Client: The target is the molybdopterin synthase sulfur carrier subunit from Brettanomyces: MIIISIEYFGPAKRFTNGRSNDDLKFVTSSQIISLQQVLCKLGELYGDAFFQFIIETCGIALNEEYLNVNREIELCDVGKDIPLHNNDGIVIVPPVSSG
The starting antibody Fv, numbered sequentially along each chain, is: VH: QVQLQQSGPELVRPGASVKISCKASGYYFGLRDMNWVKQRPGQGLEWIGWILPYSGKTKYNEKFKGKATLTVDKSSSTAFMQLSSLTSEDSAVYFCATTEDGAMAYWGQGTTVTVSS VL: DIVMTQAAFSNPVTLGTSASISCRSSKSLKNKYGLIQLYWYLQRPGQSPQLLIYRASNRASGVPDRFSGSGSGTDFALRISRVEAEDVGVYYCGQGLEDSDTFGTGTKLELK

Predicted starting complex, target first:
């Protein structure tokens, strides 16, 4: 079992019914899951509009460091190659002047 | 569970176009790439391309650019592939397959396209 | 493009013995995150392909433990211990590096 913690800031909470965090559980025999699996789960939980908001406007931090990727390409195709381990933390960070 | 149900066999004339479908269920359709794969009789697998249903973004094998066009209808969780300017070389079984962590983990049953004069 | 090379036939095997199927890529399949983008599929006669192994060595769900994958860099192998009649078919290696997919030409497993 892999547990991923997610934090939501600012405008992101509009999509999560005001929730500021989640713990997502993944049943697997593997030692890793992909960021794609987490993004898929967020789309299931909070809908296409939230997924679009993340992909088009947000930064993603993994364990307090921003992912060093080409955002538009990596997030759209993407996360299938970015490994996450049990107890990793993800932060969804909207821009300050999101509208 | 994840299921991919493809449309039925197609018999078409040279020069025509055909559009085949792949209906998905059992997962969040928008966030996994949908791949298409060609297999001629007695031959191996050829990757045609993928589409990410949420954005409509595609990537094609160069061999199939201009031949294949990938689209989706998110409201029905259905992916489509159109093949144009058909020749006998296009007679094959075509599979859809969705990825999980880069692997084509789930496959449709295949759609046979037969191009005959 | 990345070329995936397989022999067309395995050495014929007797039921209950082991088989090994090789695959070679024209370049390293390790991505920038250190994950090997090599996959194994089995296509039984008249069926769709089935994923057996992902990322070179991980068995897909429901795949028996008699299947194992190994290799790194450009040379990869699928090993089948205790071959059963249902293992007859064509084995394809595939790669997913750089968002482009390529299959090997397939190796047919034959019984003596």
């Amino acid at each position: 079992m892999i547990i991923i913690s997610i934090e939501y800031f600012g405008p992101a909470k509009r999509f999560t019914n005001g929730r500021s965090n989640d713990d997502l559980k993944f049943v697997t025999s593997s030692q890793i899951i992909s960021l794609q699996q987490v993004l898929c789960k967020l789309g299931e939980l909070y809908g296409d509009a939230f997924f679009q908001f993340i992909i088009e406007t947000c930064g993603i931090a993994l364990n307090e460091e921003y992912l060093n990727v080409n955002r538009e390409i990596e997030l759209c195709d993407v996360g299938k190659d970015i490994p996450l381990h049990n107890n990793d933390g993800i932060v969804i960070v909207p821009p300050v002047s999101s509208g | 569970q994840v299921q991919l149900q493809q449309s039925g066999p197609e018999l078409v004339r040279p020069g025509a176009s055909v559009k085949i479908s792949c209906k998905a269920s059992g997962y969040y359709f928008g966030l996994r790439d949908m791949n298409w794969v060609k297999q001629r009789p007695g031959q191996g697998l050829e990757w045609i391309g993928w589409i990410l249903p949420y954005s409509g973004k595609t990537k094609y094998n160069e061999k199939f650019k201009g031949k294949a066009t990938l689209t989706v209808d998110k409201s029905s969780s259905t992916a489509f592939m159109q093949l144009s300017s058909l020749t006998s070389e296009d007679s094959a079984v075509y599979f859809c397959a969705t990825t999980e962590d880069g692997a084509m983990a789930y496959w449709g049953q295949g759609t046979t396209v037969t191009v005959s004069s | 493009d990345i070329v995936m090379t397989q022999a067309a036939f395995s050495n014929p095997v007797t039921l209950g013995t082991s088989a090994s199927i090789s695959c070679r890529s024209s370049k390293s399949l390790k991505n920038k995150y250190g994950l090997i983008q090599l996959y194994w599929y089995l296509q039984r006669p008249g069926q769709s392909p089935q994923l057996l192994i992902y990322r070179a060595s991980n068995r897909a769900s429901g795949v028996p433990d008699r299947f194992s994958g190994s290799g790194s860099g450009t040379d990869f192998a699928l090993r089948i211990s205790r071959v059963e009649a249902e293992d007859v078919g064509v084995y394809y290696c595939g790669q997913g590096l750089e968002d482009s997919d390529t299959f090997g030409t397939g190796t047919k497993l034959e019984l003596k």

Consultant: Structures and outcomes here are all computed, not measured, with each effect drawn from comparing scores of predicted interfaces.

Client: What does heavy Glu100→His do in CDR-H3?

Consultant: Predicted affinity decreases. The glutamate only grazes target Gln37, and the variant cannot be placed reliably. So faint a contact doesn't explain the loss.

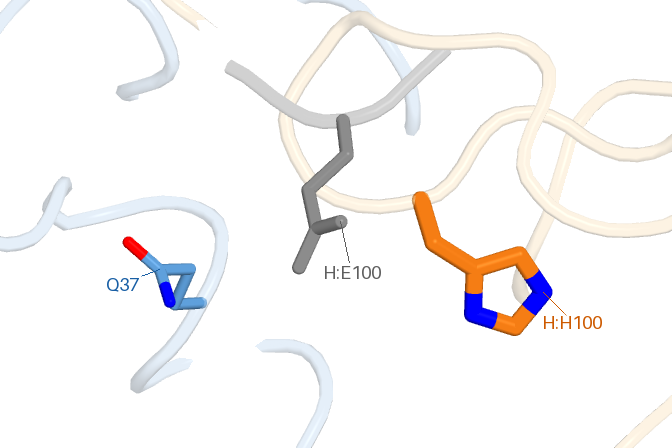
Heavy Glu100→His near target Gln37, with the old side chain gray, the new orange and the target blue. The close-ups each come from a single predicted structure, whose polar contacts are dashed; a bond that most other predictions lack is treated as absent in the text.

Client: And next door, heavy Asp101→Trp?

Consultant: It is inferior by the score, with an uncertain binding mode. The aspartate hydrogen-bonds to target Ser34 and rests against Gln37, a polar spot that probably suits a bulky ring poorly.

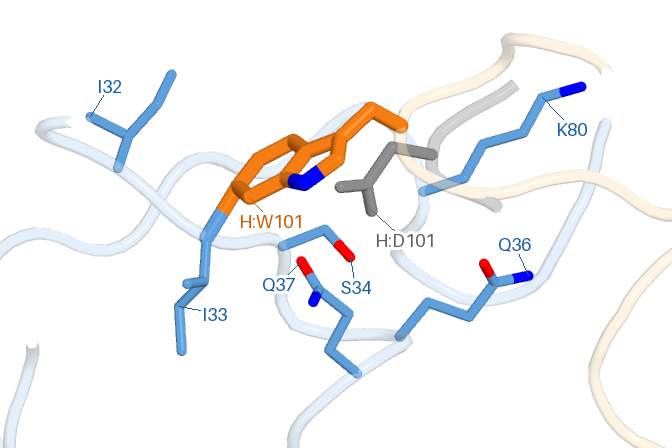
Heavy Asp101→Trp with target Ser34, Gln36 and Gln37.

Client: What about heavy Arg32→Glu, in CDR-H1?

Consultant: Predicted affinity decreases sharply, and no dependable pose emerges. The arginine merely brushes target Cys40. Reversing its charge near an acid-rich surface may be the cost, though the contacts don't show it.

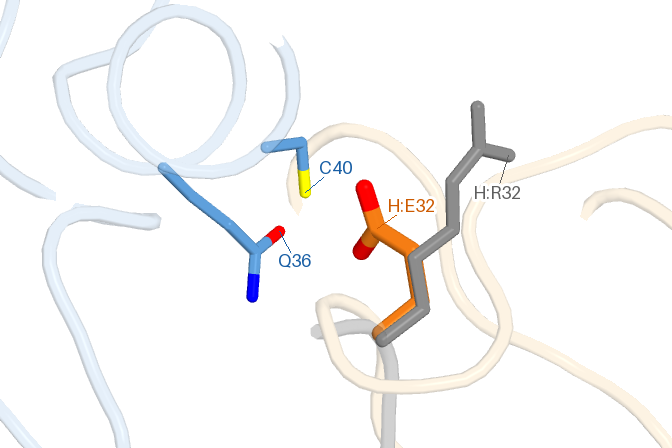
Heavy Arg32→Glu, overlaid on the earlier pose, with target Gln36 and Cys40.

Client: Suppose we combine heavy Tyr28→Glu / heavy Asp101→Ala / light Tyr33→Asp?

Consultant: That is far inferior by the score, its placement unresolved. Heavy Tyr28 lies on target Gly43, Glu44 and Asp48, hydrogen-bonding to the last, while light Tyr33 covers target Asp81, Ile82 and Pro83. Both rings become acids where they face acids, and heavy position 101 loses its hydrogen-bonding group. Any of these could hurt.

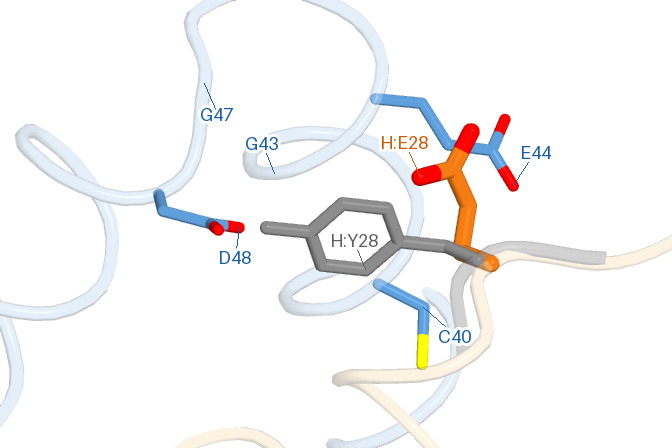
Heavy Tyr28→Glu, overlaid on the earlier pose, with target Gly43, Glu44 and Asp48.

Client: How does light Asn31→Arg fare in CDR-L1?

Consultant: Predicted affinity decreases. The asparagine just reaches target Asp81, so a salt bridge might seem available, but the arginine variant has no trustworthy pose. The contacts leave the reason open.

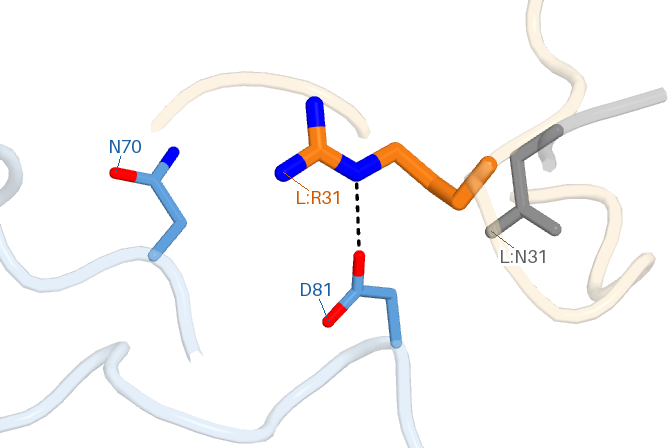
Light Asn31→Arg with target Asn70 and Asp81.

Client: And heavy Asp101→Tyr?

Consultant: This is inferior by the score, and its position is unclear. Tyrosine's hydroxyl apparently cannot stand in for the aspartate at target Ser34. Together with tryptophan, it suggests a preference for something compact and polar.

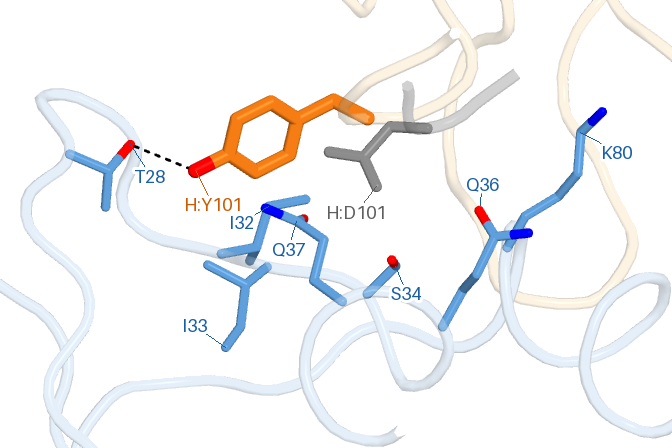
Heavy Asp101→Tyr with target Ser34, Gln36 and Gln37.

Client: What happens with heavy Tyr54→Lys, in CDR-H2?

Consultant: Predicted affinity decreases, with no settled pose. The tyrosine sits against target Phe51 and Gln52, and a flexible, charged chain may cover that patch poorly.

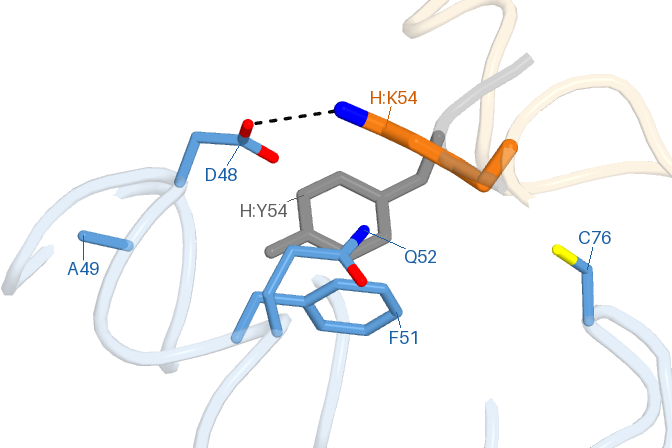
Heavy Tyr54→Lys with target Phe51 and Gln52.

Client: In the same loop, heavy Leu52→Pro?

Consultant: By the score it is inferior, and the docking is doubtful. The leucine hardly meets target Cys76 and Asp77, so I suspect proline's constraint on the backbone more than lost contact.

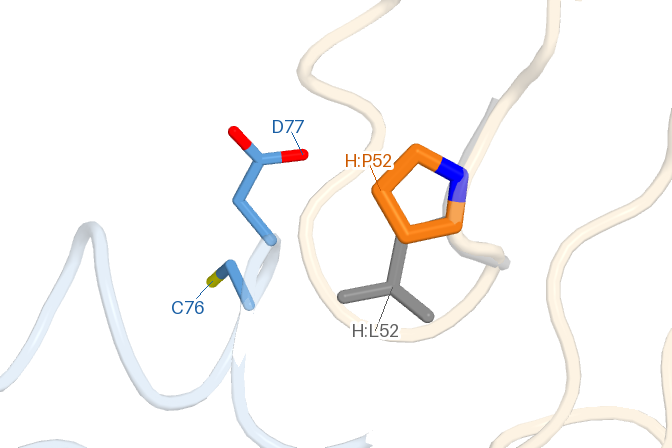
Heavy Leu52→Pro with target Cys76 and Asp77.

Client: And heavy Lys57→Leu?

Consultant: Predicted affinity decreases, and the arrangement becomes uncertain. The lysine forms a salt bridge with target Asp77, which leucine cannot do, and that plausibly matters in this design.

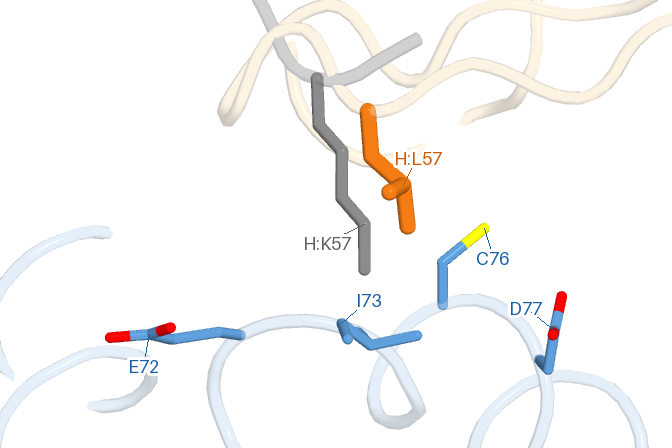
Heavy Lys57→Leu with target Cys76 and Asp77.

Client: What about heavy Tyr28→Phe / heavy Gly30→Leu / heavy Thr99→Asp?

Consultant: This is far superior by the score and becomes the incumbent. Heavy Phe28 gives up the hydrogen bond to target Asp48 but lies across Cys40, Gly43, Asp48 and Phe51. Two positions without steady contacts now engage: heavy Leu30 against target Asp48 and Phe51, and heavy Asp99 through a hydrogen bond to target Gln36. The heavy Asp101 backbone also bonds to that glutamine. Broader nonpolar cover and new polar anchors may both help, but the round cannot divide the credit.

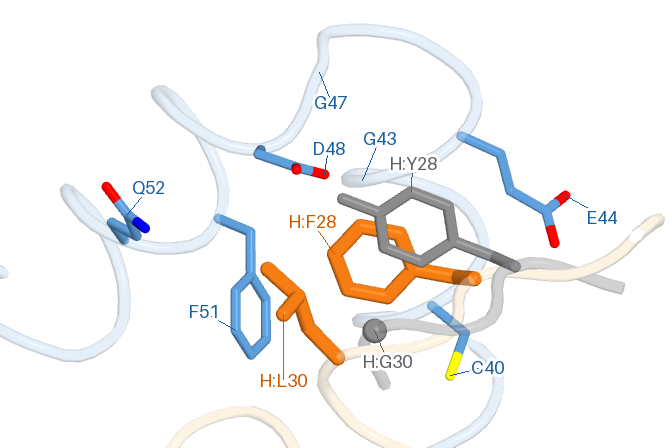
Heavy Tyr28→Phe / heavy Gly30→Leu with target Cys40, Gly43, Asp48 and Phe51.

Client: On that incumbent, what does heavy Leu31→Gly do?

Consultant: Predicted affinity increases, so the glycine is carried forward. The leucine presses on target Gln36, Leu39, Cys40, Phe51 and Cys76, whereas glycine only skims Gln36, Cys40 and Phe51. Heavy Asp33 also comes near the like-charged target Asp77. The contacts don't explain the gain, though less bulk may let the loop settle better.

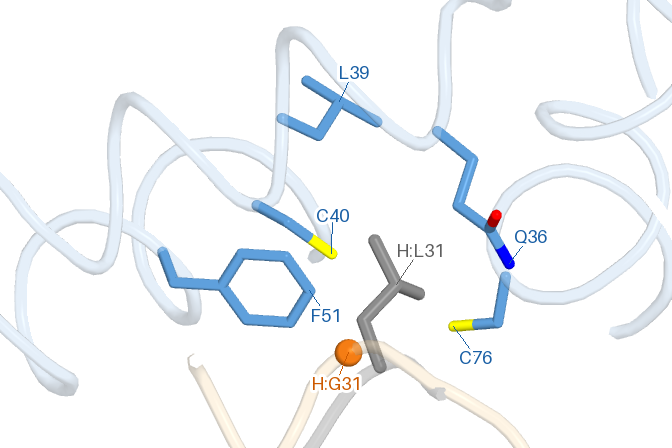
Heavy Leu31→Gly with target Gln36, Leu39, Cys40, Phe51 and Cys76.

Client: And heavy Phe28→Gly / light Tyr54→Phe / light Asn58→Asp?

Consultant: Predicted affinity decreases greatly, and the pose shifts. Heavy Gly28 scarcely reaches the helical surface the ring covered. Light position 54 loses its contacts with target Thr28 and Ser30, and heavy Asp101 its bond to target Ser34. New hydrogen bonds, from light Asp58 to target Ser29 and from the CDR-H1 backbone to target Asp48, don't compensate. The missing ring is a likely cause, but it isn't isolated.

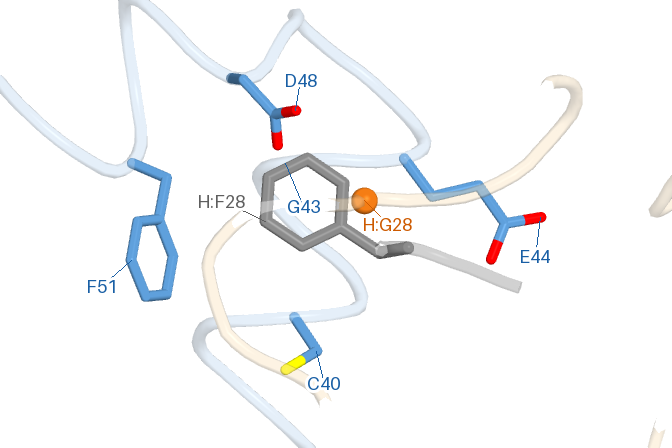
Heavy Phe28→Gly with target Cys40, Gly43, Glu44, Asp48 and Phe51.

Client: How about heavy Leu52→Phe?

Consultant: The score is about level, so the incumbent stays. The ring keeps the contact with target Cys76 and adds Glu74, while heavy Lys57 loses its salt bridge to target Asp77. The two effects may cancel.

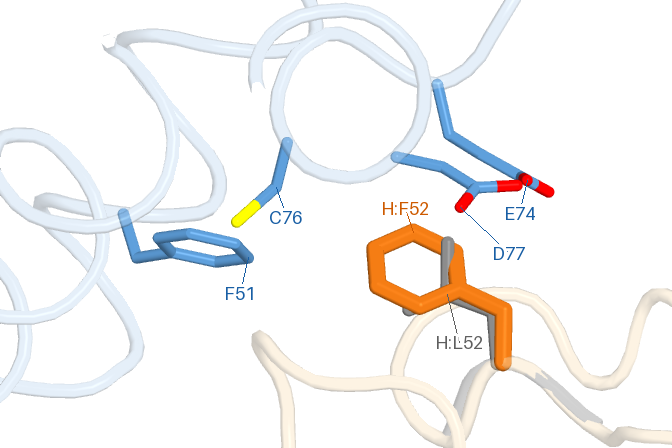
Heavy Leu52→Phe with target Glu74, Cys76 and Asp77.

Client: What of light Tyr54→Phe alone, in the framework?

Consultant: It is superior by the score and becomes the incumbent. Dropping the hydroxyl removes a hydrogen bond to target Thr28, but the ring stays on Ser30, to which light Arg55 now hydrogen-bonds. That exchange may suit this target loop better. It also points to the other changes, or the combination, as the trouble in the earlier triple.

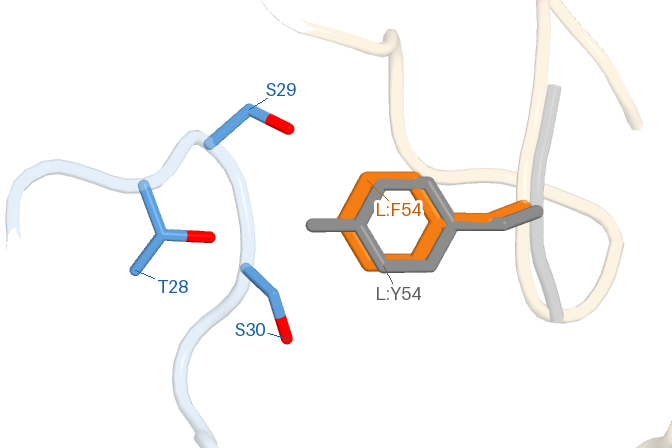
Light Tyr54→Phe with target Thr28, Ser29 and Ser30.

Client: And heavy Leu30→Arg / heavy Leu52→Lys / heavy Tyr54→Asn?

Consultant: Predicted affinity is essentially unchanged, and the incumbent stands. Heavy Arg30 adds a salt bridge to target Asp48. Heavy Lys52 makes one with target Asp77 but approaches the target's positive Lys80. Heavy Asn54 keeps target Phe51 and hydrogen-bonds to Gln52, giving up the tyrosine's contacts with Ile55 and Glu56. The new charge pairs perhaps offset the smaller footprint.

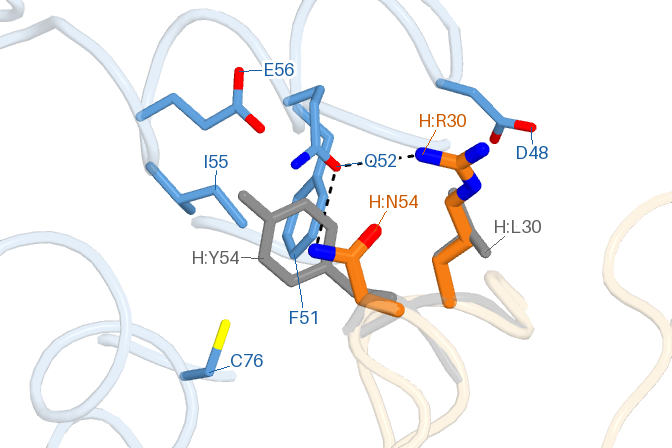
Heavy Tyr54→Asn / heavy Leu30→Arg with target Asp48, Phe51, Gln52 and Glu56.

Client: What if we restore the leucine, heavy Gly31→Leu?

Consultant: Predicted affinity decreases, so glycine stays. Leucine regains its packing on target Gln36, Leu39, Cys40, Phe51 and Cys76, but heavy Tyr54 leaves target Glu56 and heavy Asp99 loses a salt bridge with target Lys80. Bulk here seems to cost its neighbours more than it contributes.

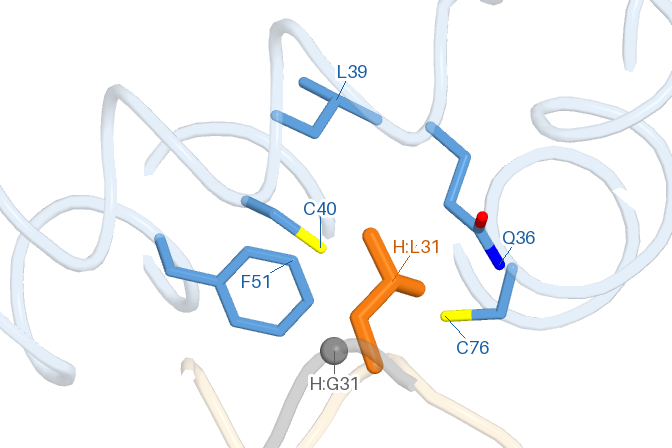
Heavy Gly31→Leu with target Gln36, Leu39, Cys40, Phe51 and Cys76.

Client: And heavy Met104→Leu, in CDR-H3?

Consultant: By the score it is about even, and it isn't adopted. Neither side chain steadily touches the target. Elsewhere, heavy Asp99 loses its bond to target Gln36 and light Leu35 leaves target Asp81, perhaps balanced by heavy Asp33 moving away from target Asp77.

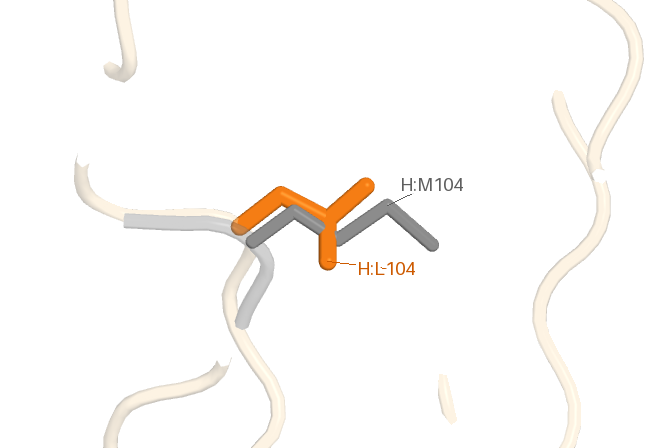
Heavy Met104→Leu, with no target residue close enough to draw.

Client: Which design is best overall?

Consultant: The one carrying heavy Tyr28→Phe / heavy Gly30→Leu / heavy Leu31→Gly / heavy Thr99→Asp / light Tyr54→Phe. It is far superior to the start by the score, with a confidently predicted interface: VH: QVQLQQSGPELVRPGASVKISCKASGYFFLGRDMNWVKQRPGQGLEWIGWILPYSGKTKYNEKFKGKATLTVDKSSSTAFMQLSSLTSEDSAVYFCATDEDGAMAYWGQGTTVTVSS VL: DIVMTQAAFSNPVTLGTSASISCRSSKSLKNKYGLIQLYWYLQRPGQSPQLLIFRASNRASGVPDRFSGSGSGTDFALRISRVEAEDVGVYYCGQGLEDSDTFGTGTKLELK

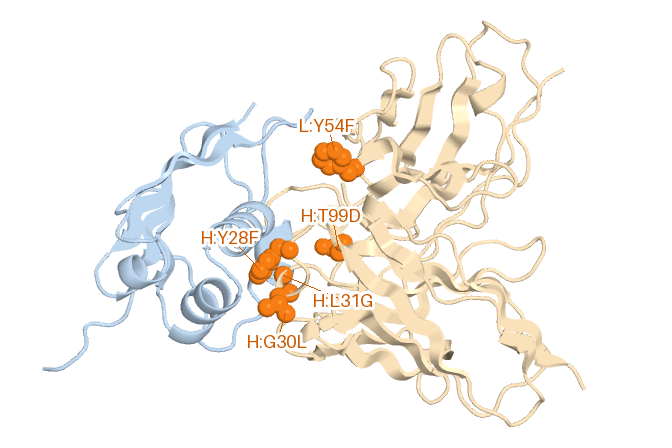
The whole final complex, target pale blue and binder pale orange, with changed side chains as orange spheres.

Client: So what does this target want from a binder?

Consultant: The predictions favor rings over its helical face: heavy Phe28 on target Cys40, Gly43 and Phe51, and heavy Tyr54 along target Phe51 to Glu56, although asparagine there is tolerated alongside other changes. Nearby, heavy position 30 accommodates leucine or, in combination, arginine, and heavy 31 does better as glycine than leucine.

Compact acids suit the polar patch, with heavy Asp99 and Asp101 bonding to target Ser34, Gln36 and Gln37. Target Lys80 pairs with heavy Asp33, heavy Asp99 and light Asp99. Light Tyr33 and Leu35 cover target Asp81 and Pro83, while light Phe54 and Arg55 hold target Ser30.

The predictions argue against large rings at heavy 101, charge reversal at heavy 32, proline at heavy 52, lysine at heavy 54, leucine at heavy 57, histidine at heavy 100 and arginine at light 31. Stripping the rings from heavy 28 or light 33 also looks costly, though that evidence comes only from combined changes.